Student: The target is a phage tail assembly protein from Zoogloea, possibly just one domain of it. Its sequence is: MTATTNTTAGKAGSLTTVELDHPITRGETEIRSVQIRKPKAGDLRGVSLSDLFDMKADTVMAVLPRVSTPTLAPHEINQLEVADLFKFSVRLVAVLLPAEAQQEVTQLGLN

The starting binder is a nanobody, numbered sequentially along its chain: QVQLQESGGGLVQPGGSLRLSCAASGDTSSIKASGWYRQSPGKQRELVATILGGNLIFHVYSVKGRFTISRENAKNAWYLQMNSLKPEDTGVYYCHAILSLTEHSWGQGTQVTVSS

Backbone model:
Amino acid sequence: MTATTNTTAGKAGSLTTVELDHPITRGETEIRSVQIRKPKAGDLRGVSLSDLFDMKADTVMAVLPRVSTPTLAPHEINQLEVADLFKFSVRLVAVLLPAEAQQEVTQLGLN
Amino acid sequence: QVQLQESGGGLVQPGGSLRLSCAASGDTSSIKASGWYRQSPGKQRELVATILGGNLIFHVYSVKGRFTISRENAKNAWYLQMNSLKPEDTGVYYCHAILSLTEHSWGQGTQVTVSS
């Protein structure tokens, strides 16, 4: 679409997208931002929803490859700066809230 | 299942204070998030504040510094202390809980009116 409104900022996209403070390098490319979708039941395999809402690091790191675009590899997730991991943690919980709360809570995870 | 009941609404002058209470009953151990939302006449319901998991607290900007959400686990209750109330805070306040990926519970709402 050529209209700047829908492509500008991907305004909804920036609220579904985590901007990394430290981009991930893959060969000659960099991943600077990652989109997070709402987990489905299968994405929580082996983890508990209670641990996710507590934002436990090992739970967030286990769910993240299942819901990220581009898909993050475990070794890349293990190398994340804590601030970037926190951004992911907030986004994962925010997408589980009622629609009218998601934008407000997602802003908590932005610098 | 979890049932939620609000109390503490009422009529107050600008600058006044109210404390809302949400009492939860039923399978309260299932609660993963506890919150307060409000709906002003003619507007969509909006978040006011929420407690995620055990202790992550968020207040929306328009109420930050004036409202405080808190939780009392021993009583299966959470509260919204509302200070420095303004006419734009007028609305129906609902407590809310998340129980699972697909299950939420809402109270019936309590009216807060801040009249000038």
């Amino acid at each position: 679409m050529t209209a700047t409104t829908n492509t500008t900022a991907g305004k909804a996209g920036s609220l579904t997208t985590v901007e990394l403070d430290h981009p991930i390098t893959r060969g000659e490319t960099e991943i600077r931002s990652v989109q997070i979708r709402k987990p489905k039941a299968g994405d929580l395999r082996g983890v508990s929803l209670s641990d996710l809402f507590d934002m436990k690091a090992d739970t967030v790191m286990a769910v993240l490859p299942r819901v990220s675009t581009p898909t993050l590899a475990p070794h890349e997730i293990n190398q994340l700066e804590v601030a970037d991991l926190f951004k992911f943690s907030v986004r994962l919980v925010a997408v589980l809230l009622p629609a009218e709360a998601q934008q407000e809570v997602t802003q908590l995870g932005l610098n | 299942q979890v049932q939620l009941q609000e109390s503490g609404g009422g009529l107050v002058q600008p600058g006044g204070s109210l404390r809302l209470s949400c009492a939860a009953s039923g399978d309260t151990s299932s609660i993963k998030a506890s919150g307060w939302y409000r709906q002003s006449p003619g507007k969509q319901r909006e978040l006011v504040a929420t407690i995620l998991g055990g202790n992550l607290i968020f207040h929306v900007y328009s109420v930050k510094g004036r409202f405080t959400i808190s939780r009392e686990n021993a009583k299966n209750a959470w509260y919204l202390q509302m200070n420095s109330l303004k006419p734009e805070d007028t609305g129906v306040y609902y407590c809310h809980a998340i129980l699972s990926l697909t299950e939420h519970s809402w109270g019936q709402g309590t009216q807060v009116t801040v009249s000038s």

Where does it sit?

Tutor: On a mostly helical surface, including the target's K40 to M55 and V93 to L108. All structures and binding outcomes here are computed, not measured. Each variant is compared with the template, the best design so far.

Student: Take the binder's G54→S, in CDR2. The glycine's backbone hydrogen-bonds to the target's D54.

Tutor: Predicted affinity increases, so this becomes the template. Serine keeps the backbone bond and also bonds to D54 through its hydroxyl. The gain may come from that, or simply from a small side chain steadying a flexible loop.

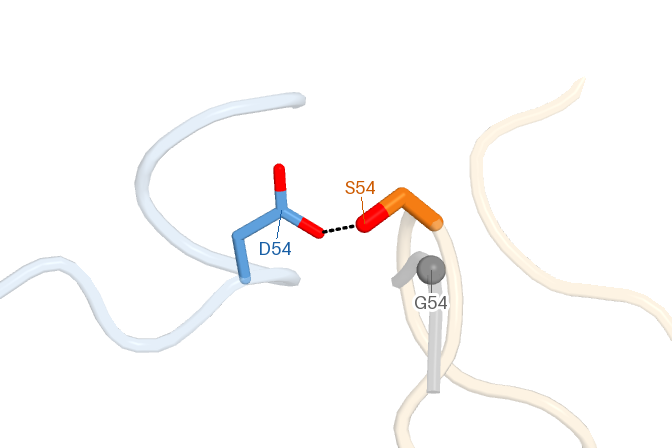
G54→S beside the target's D54, with the old residue gray, the new one orange and target residues blue. Only one of the repeated predictions is pictured each time, with dashes for its possible hydrogen bonds; the description keeps to bonds found in a majority of the models.

Student: What about I98→R in CDR3? The isoleucine rests against the target's F53 and L97.

Tutor: It is predicted to bind far more weakly, and no reliable pose emerges. A long, charged side chain probably cannot settle between those hydrophobic residues.

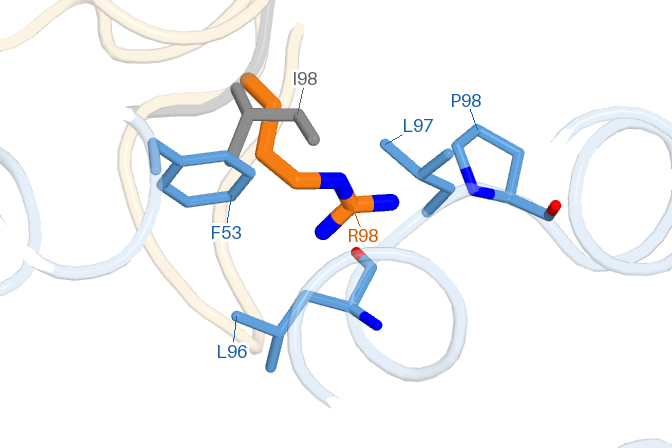
I98→R laid onto the template's pose, with the target's F53, L96, L97 and P98.

Student: And L101→V, also in CDR3, where leucine contacts the target's K40 and L44?

Tutor: Predicted affinity is essentially unchanged, so the template stays. Valine keeps both contacts and adds A41 and L96, but the binder's L52 loses the target's V93, and its L56 loses D54. These changes may cancel out.

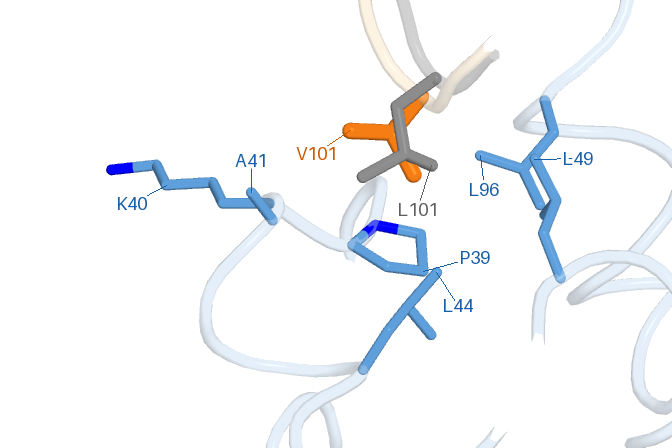
L101→V among the target's K40, A41, L44 and L96.

Student: The binder's G53, in CDR2, only grazes the target's F53 and D54. What does G53→Y do?

Tutor: It is predicted to impair binding severely, leaving no dependable model of the complex. There may be no room for a ring, or the loop may need a backbone shape that glycine allows.

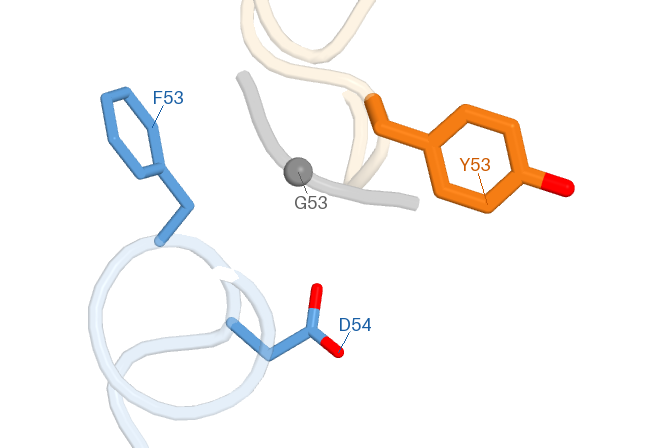
G53→Y next to the target's F53 and D54.

Student: How about S54→N? Serine bonds to the target's D54 through both backbone and side chain.

Tutor: Predicted affinity decreases. Asparagine makes the same kinds of bond, but the binder's A33 loses contact with the target's F53. The larger side chain may nudge the loops out of position.

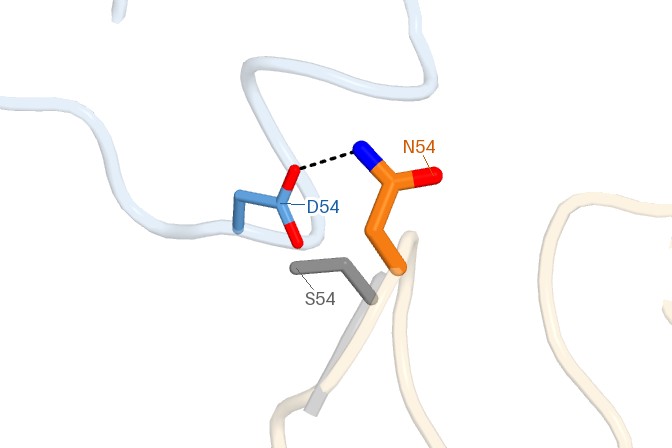
S54→N beside the target's D54.

Student: Next is S100→A in CDR3, where serine just brushes the target's L49.

Tutor: This variant is predicted to bind more weakly. Alanine brushes L49 too, while the binder's L52 loses the target's V93. The local contacts offer no clear explanation.

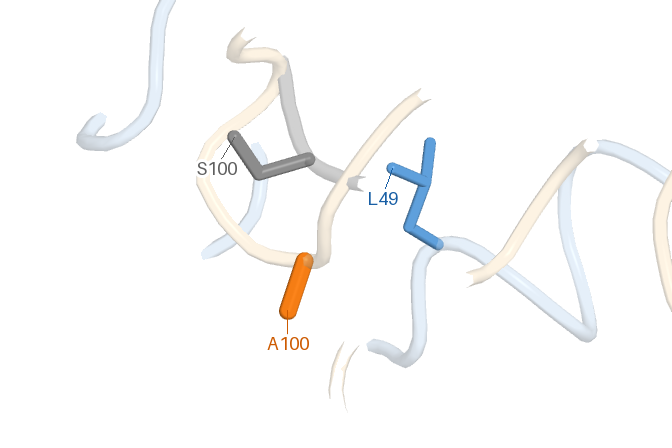
S100→A near the target's L49.

Student: What happens with F58→L in CDR2? The ring lies against the target's L108.

Tutor: Predicted affinity falls. Leucine touches E104 and V105 instead, and the binder's A33, L52 and L56 lose their contacts with F53, V93 and D54, respectively. The ring's broad face may help seat the whole binder.

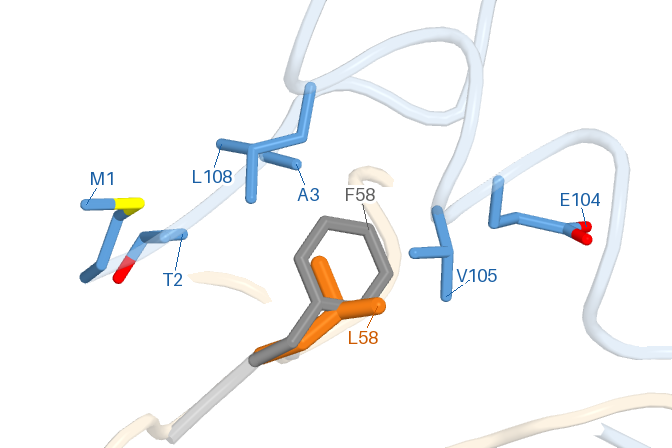
F58→L with the target's E104, V105 and L108.

Student: In CDR1, the binder's A33 touches the target's F53. What of A33→M?

Tutor: Predicted affinity drops sharply, and the binder finds no convincing placement. Methionine is hydrophobic too, so the likely problem is size: a methyl group may be all that fits.

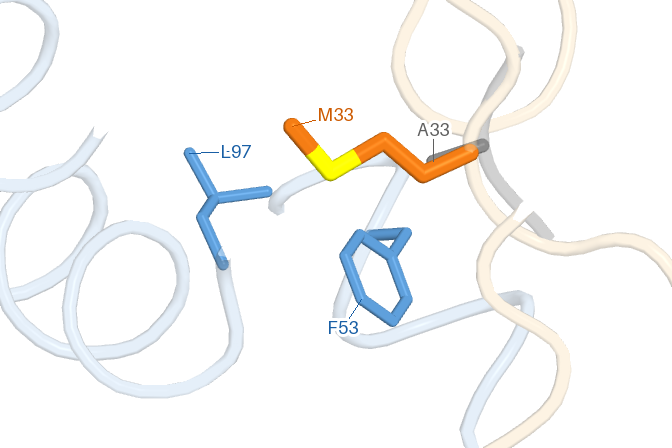
A33→M laid onto the template's pose, with the target's F53 and L97.

Student: Now L56→N in CDR2. Leucine leans on the target's D54 and M55.

Tutor: It is predicted to bind more tightly and becomes the template. Asparagine trades those contacts for a hydrogen bond to the backbone of the target's F53, although the binder's A33 loses touch with that residue. A polar amide plausibly suits this spot beside an aspartate better than leucine does.

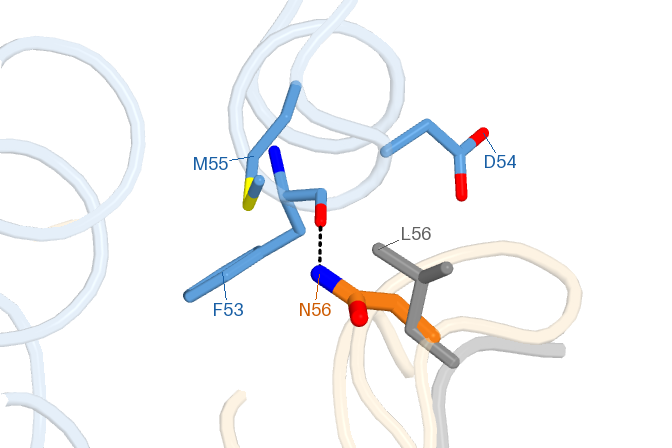
L56→N with the target's F53, D54 and M55.

Student: What does L101→V do on this template? Leucine again contacts the target's K40 and L44.

Tutor: Here it is predicted to improve binding, and it is carried forward. Valine meets A41, L44 and L96, and the binder's A33 regains the target's F53. The compact side chain may fit this hydrophobic patch more closely. Since the same mutation was neutral before, its value seems to depend on the binder's residue 56.

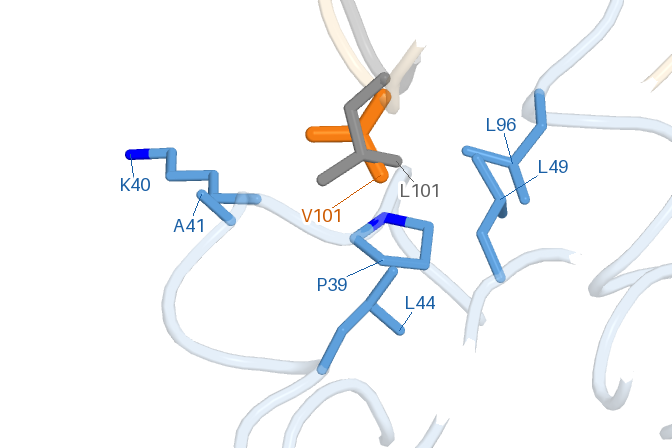
L101→V on the N56 template, with the target's K40, A41, L44 and L96.

Student: And F58→N? In this template the ring covers the target's V105 and L108.

Tutor: That is predicted to impair binding. Asparagine retains only L108, and a small polar group is probably a poor cover for two nonpolar side chains.

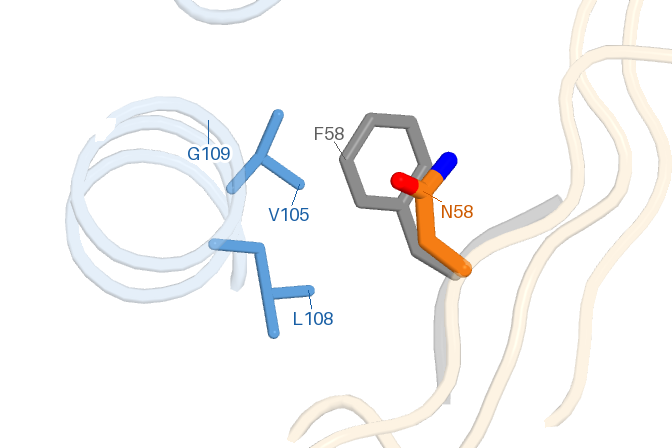
F58→N beside the target's V105 and L108.

Student: What about F58→R, replacing the same ring on V105 and L108?

Tutor: It is also predicted to bind more weakly. Arginine reaches toward the target's M55 and F86, abandoning both original partners. Length apparently cannot substitute for a flat hydrophobic face.

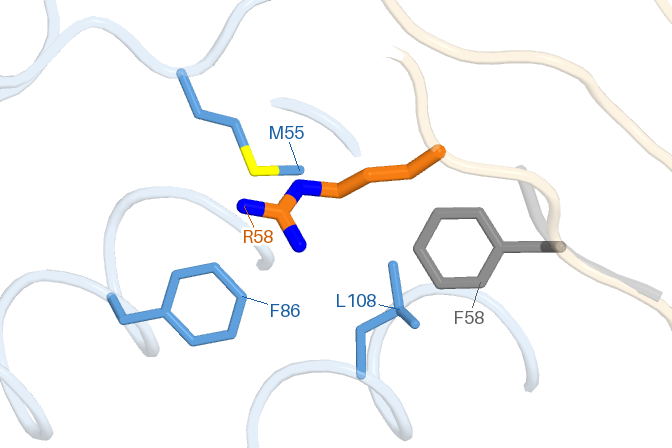
F58→R with the template laid onto the new pose, showing the target's M55, F86 and L108.

Student: Then V101→P, where valine sits among the target's A41, L44 and L96?

Tutor: Predicted affinity decreases. Proline gains a backbone hydrogen bond to K38 and keeps L44, but gives up A41 and L96. The bond seemingly does not repay the lost packing, and proline may also constrain CDR3.

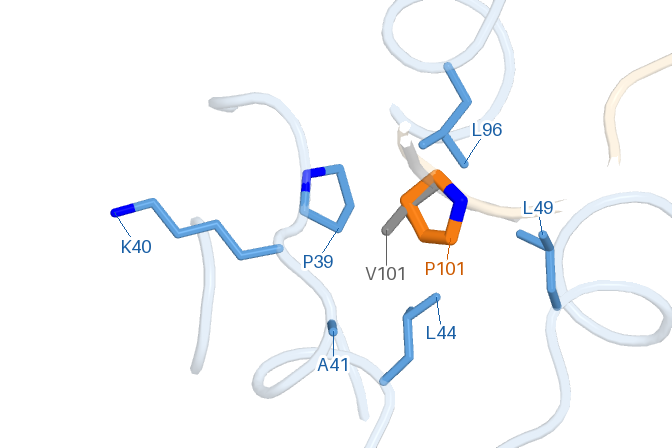
V101→P with the target's A41, L44 and L96.

Student: The binder's N55, in CDR2, makes only glancing contact with the target's D54. How does N55→V fare?

Tutor: It is predicted to bind more weakly, even though valine presses against D54 and forms a backbone hydrogen bond to it. The contacts don't account for this; perhaps a branched, nonpolar residue suits the turn poorly.

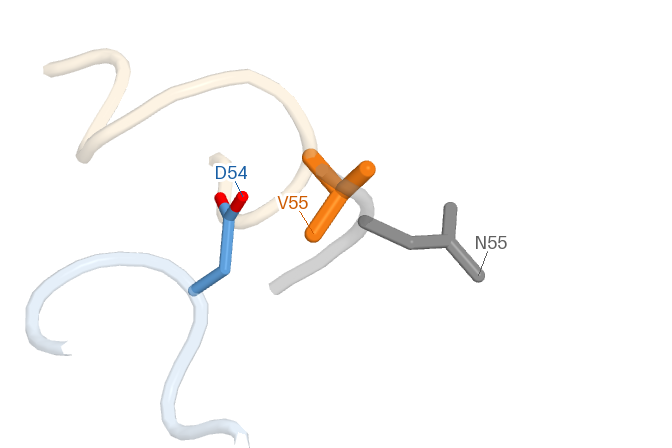
N55→V beside the target's D54.

Student: And S54→A? The serine still bonds to the target's D54 through backbone and hydroxyl.

Tutor: Predicted affinity stays about level, and serine is kept. Alanine retains only the backbone bond, so the hydroxyl seems dispensable in this template. Taken with the glycine and asparagine results, that suggests a small side chain is what counts.

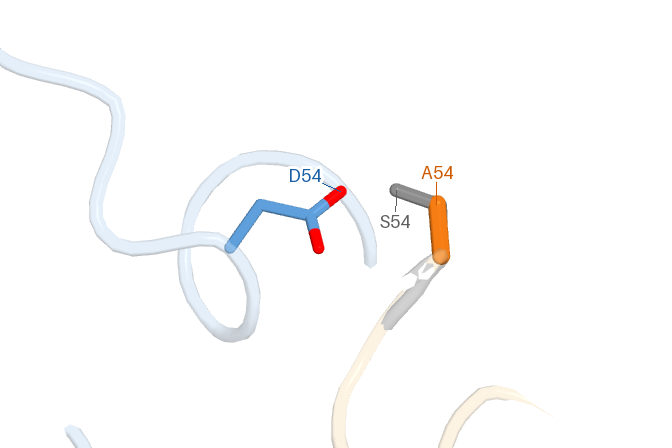
S54→A beside the target's D54.

Student: What about L52→Y in CDR2? Leucine here contacts the target's F53.

Tutor: It is predicted to bind much more weakly. Tyrosine touches F53 and V93, the binder's N56 gains a hydrogen bond to D54, and its F58 reaches E104, but its A33 loses F53. Despite the added contacts, the bulky ring probably disturbs the fit around F53.

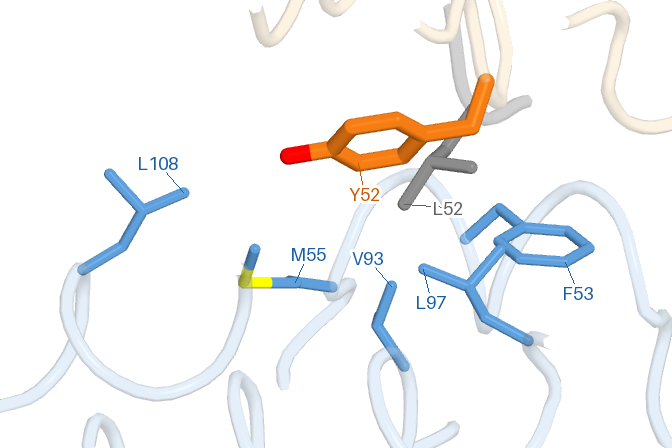
L52→Y among the target's F53, M55, V93 and L97.

Student: Which design comes out best overall?

Tutor: The one carrying G54→S + L56→N + L101→V. It is predicted to bind far more tightly than the start, with a confidently modelled interface. Its sequence is: QVQLQESGGGLVQPGGSLRLSCAASGDTSSIKASGWYRQSPGKQRELVATILGSNNIFHVYSVKGRFTISRENAKNAWYLQMNSLKPEDTGVYYCHAILSVTEHSWGQGTQVTVSS

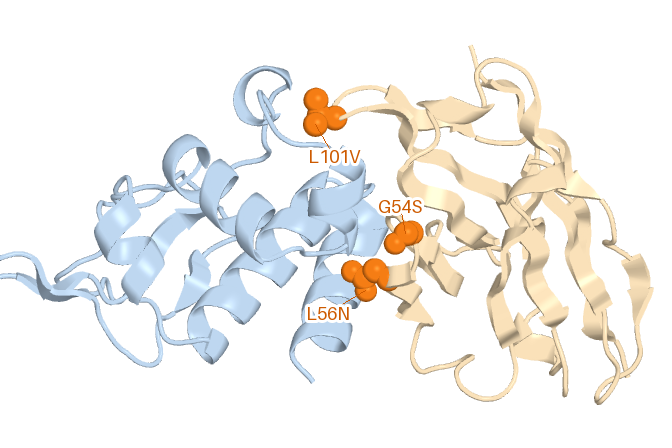
The final complex, with the target pale blue, the binder pale orange and the side chains that differ from the start as orange spheres.

Student: So what does this target want from a binder?

Tutor: The predictions favor a close, largely hydrophobic fit around the target's F53, supplied by the binder's K32, A33, L52 and I98. On either side, they favor an aromatic ring at binder position 58, over V105 and L108, and a compact valine at 101, against A41, L44 and L96. Near the target's D54, they favor serine or alanine at 54, and asparagine at 56 to bond with the F53 backbone.

The binder's Y37, H96, H104 and W106 also surround the target's P98, and its R45 forms a salt bridge with E100, though no variant tests these.

The predictions argue most strongly against bulk at binder positions 33, 52 and 53, and against arginine at 98. They also disfavor proline at 101 and favor keeping N55 and S100, however light their contacts. An extra contact or hydrogen bond is no guarantee of higher predicted affinity.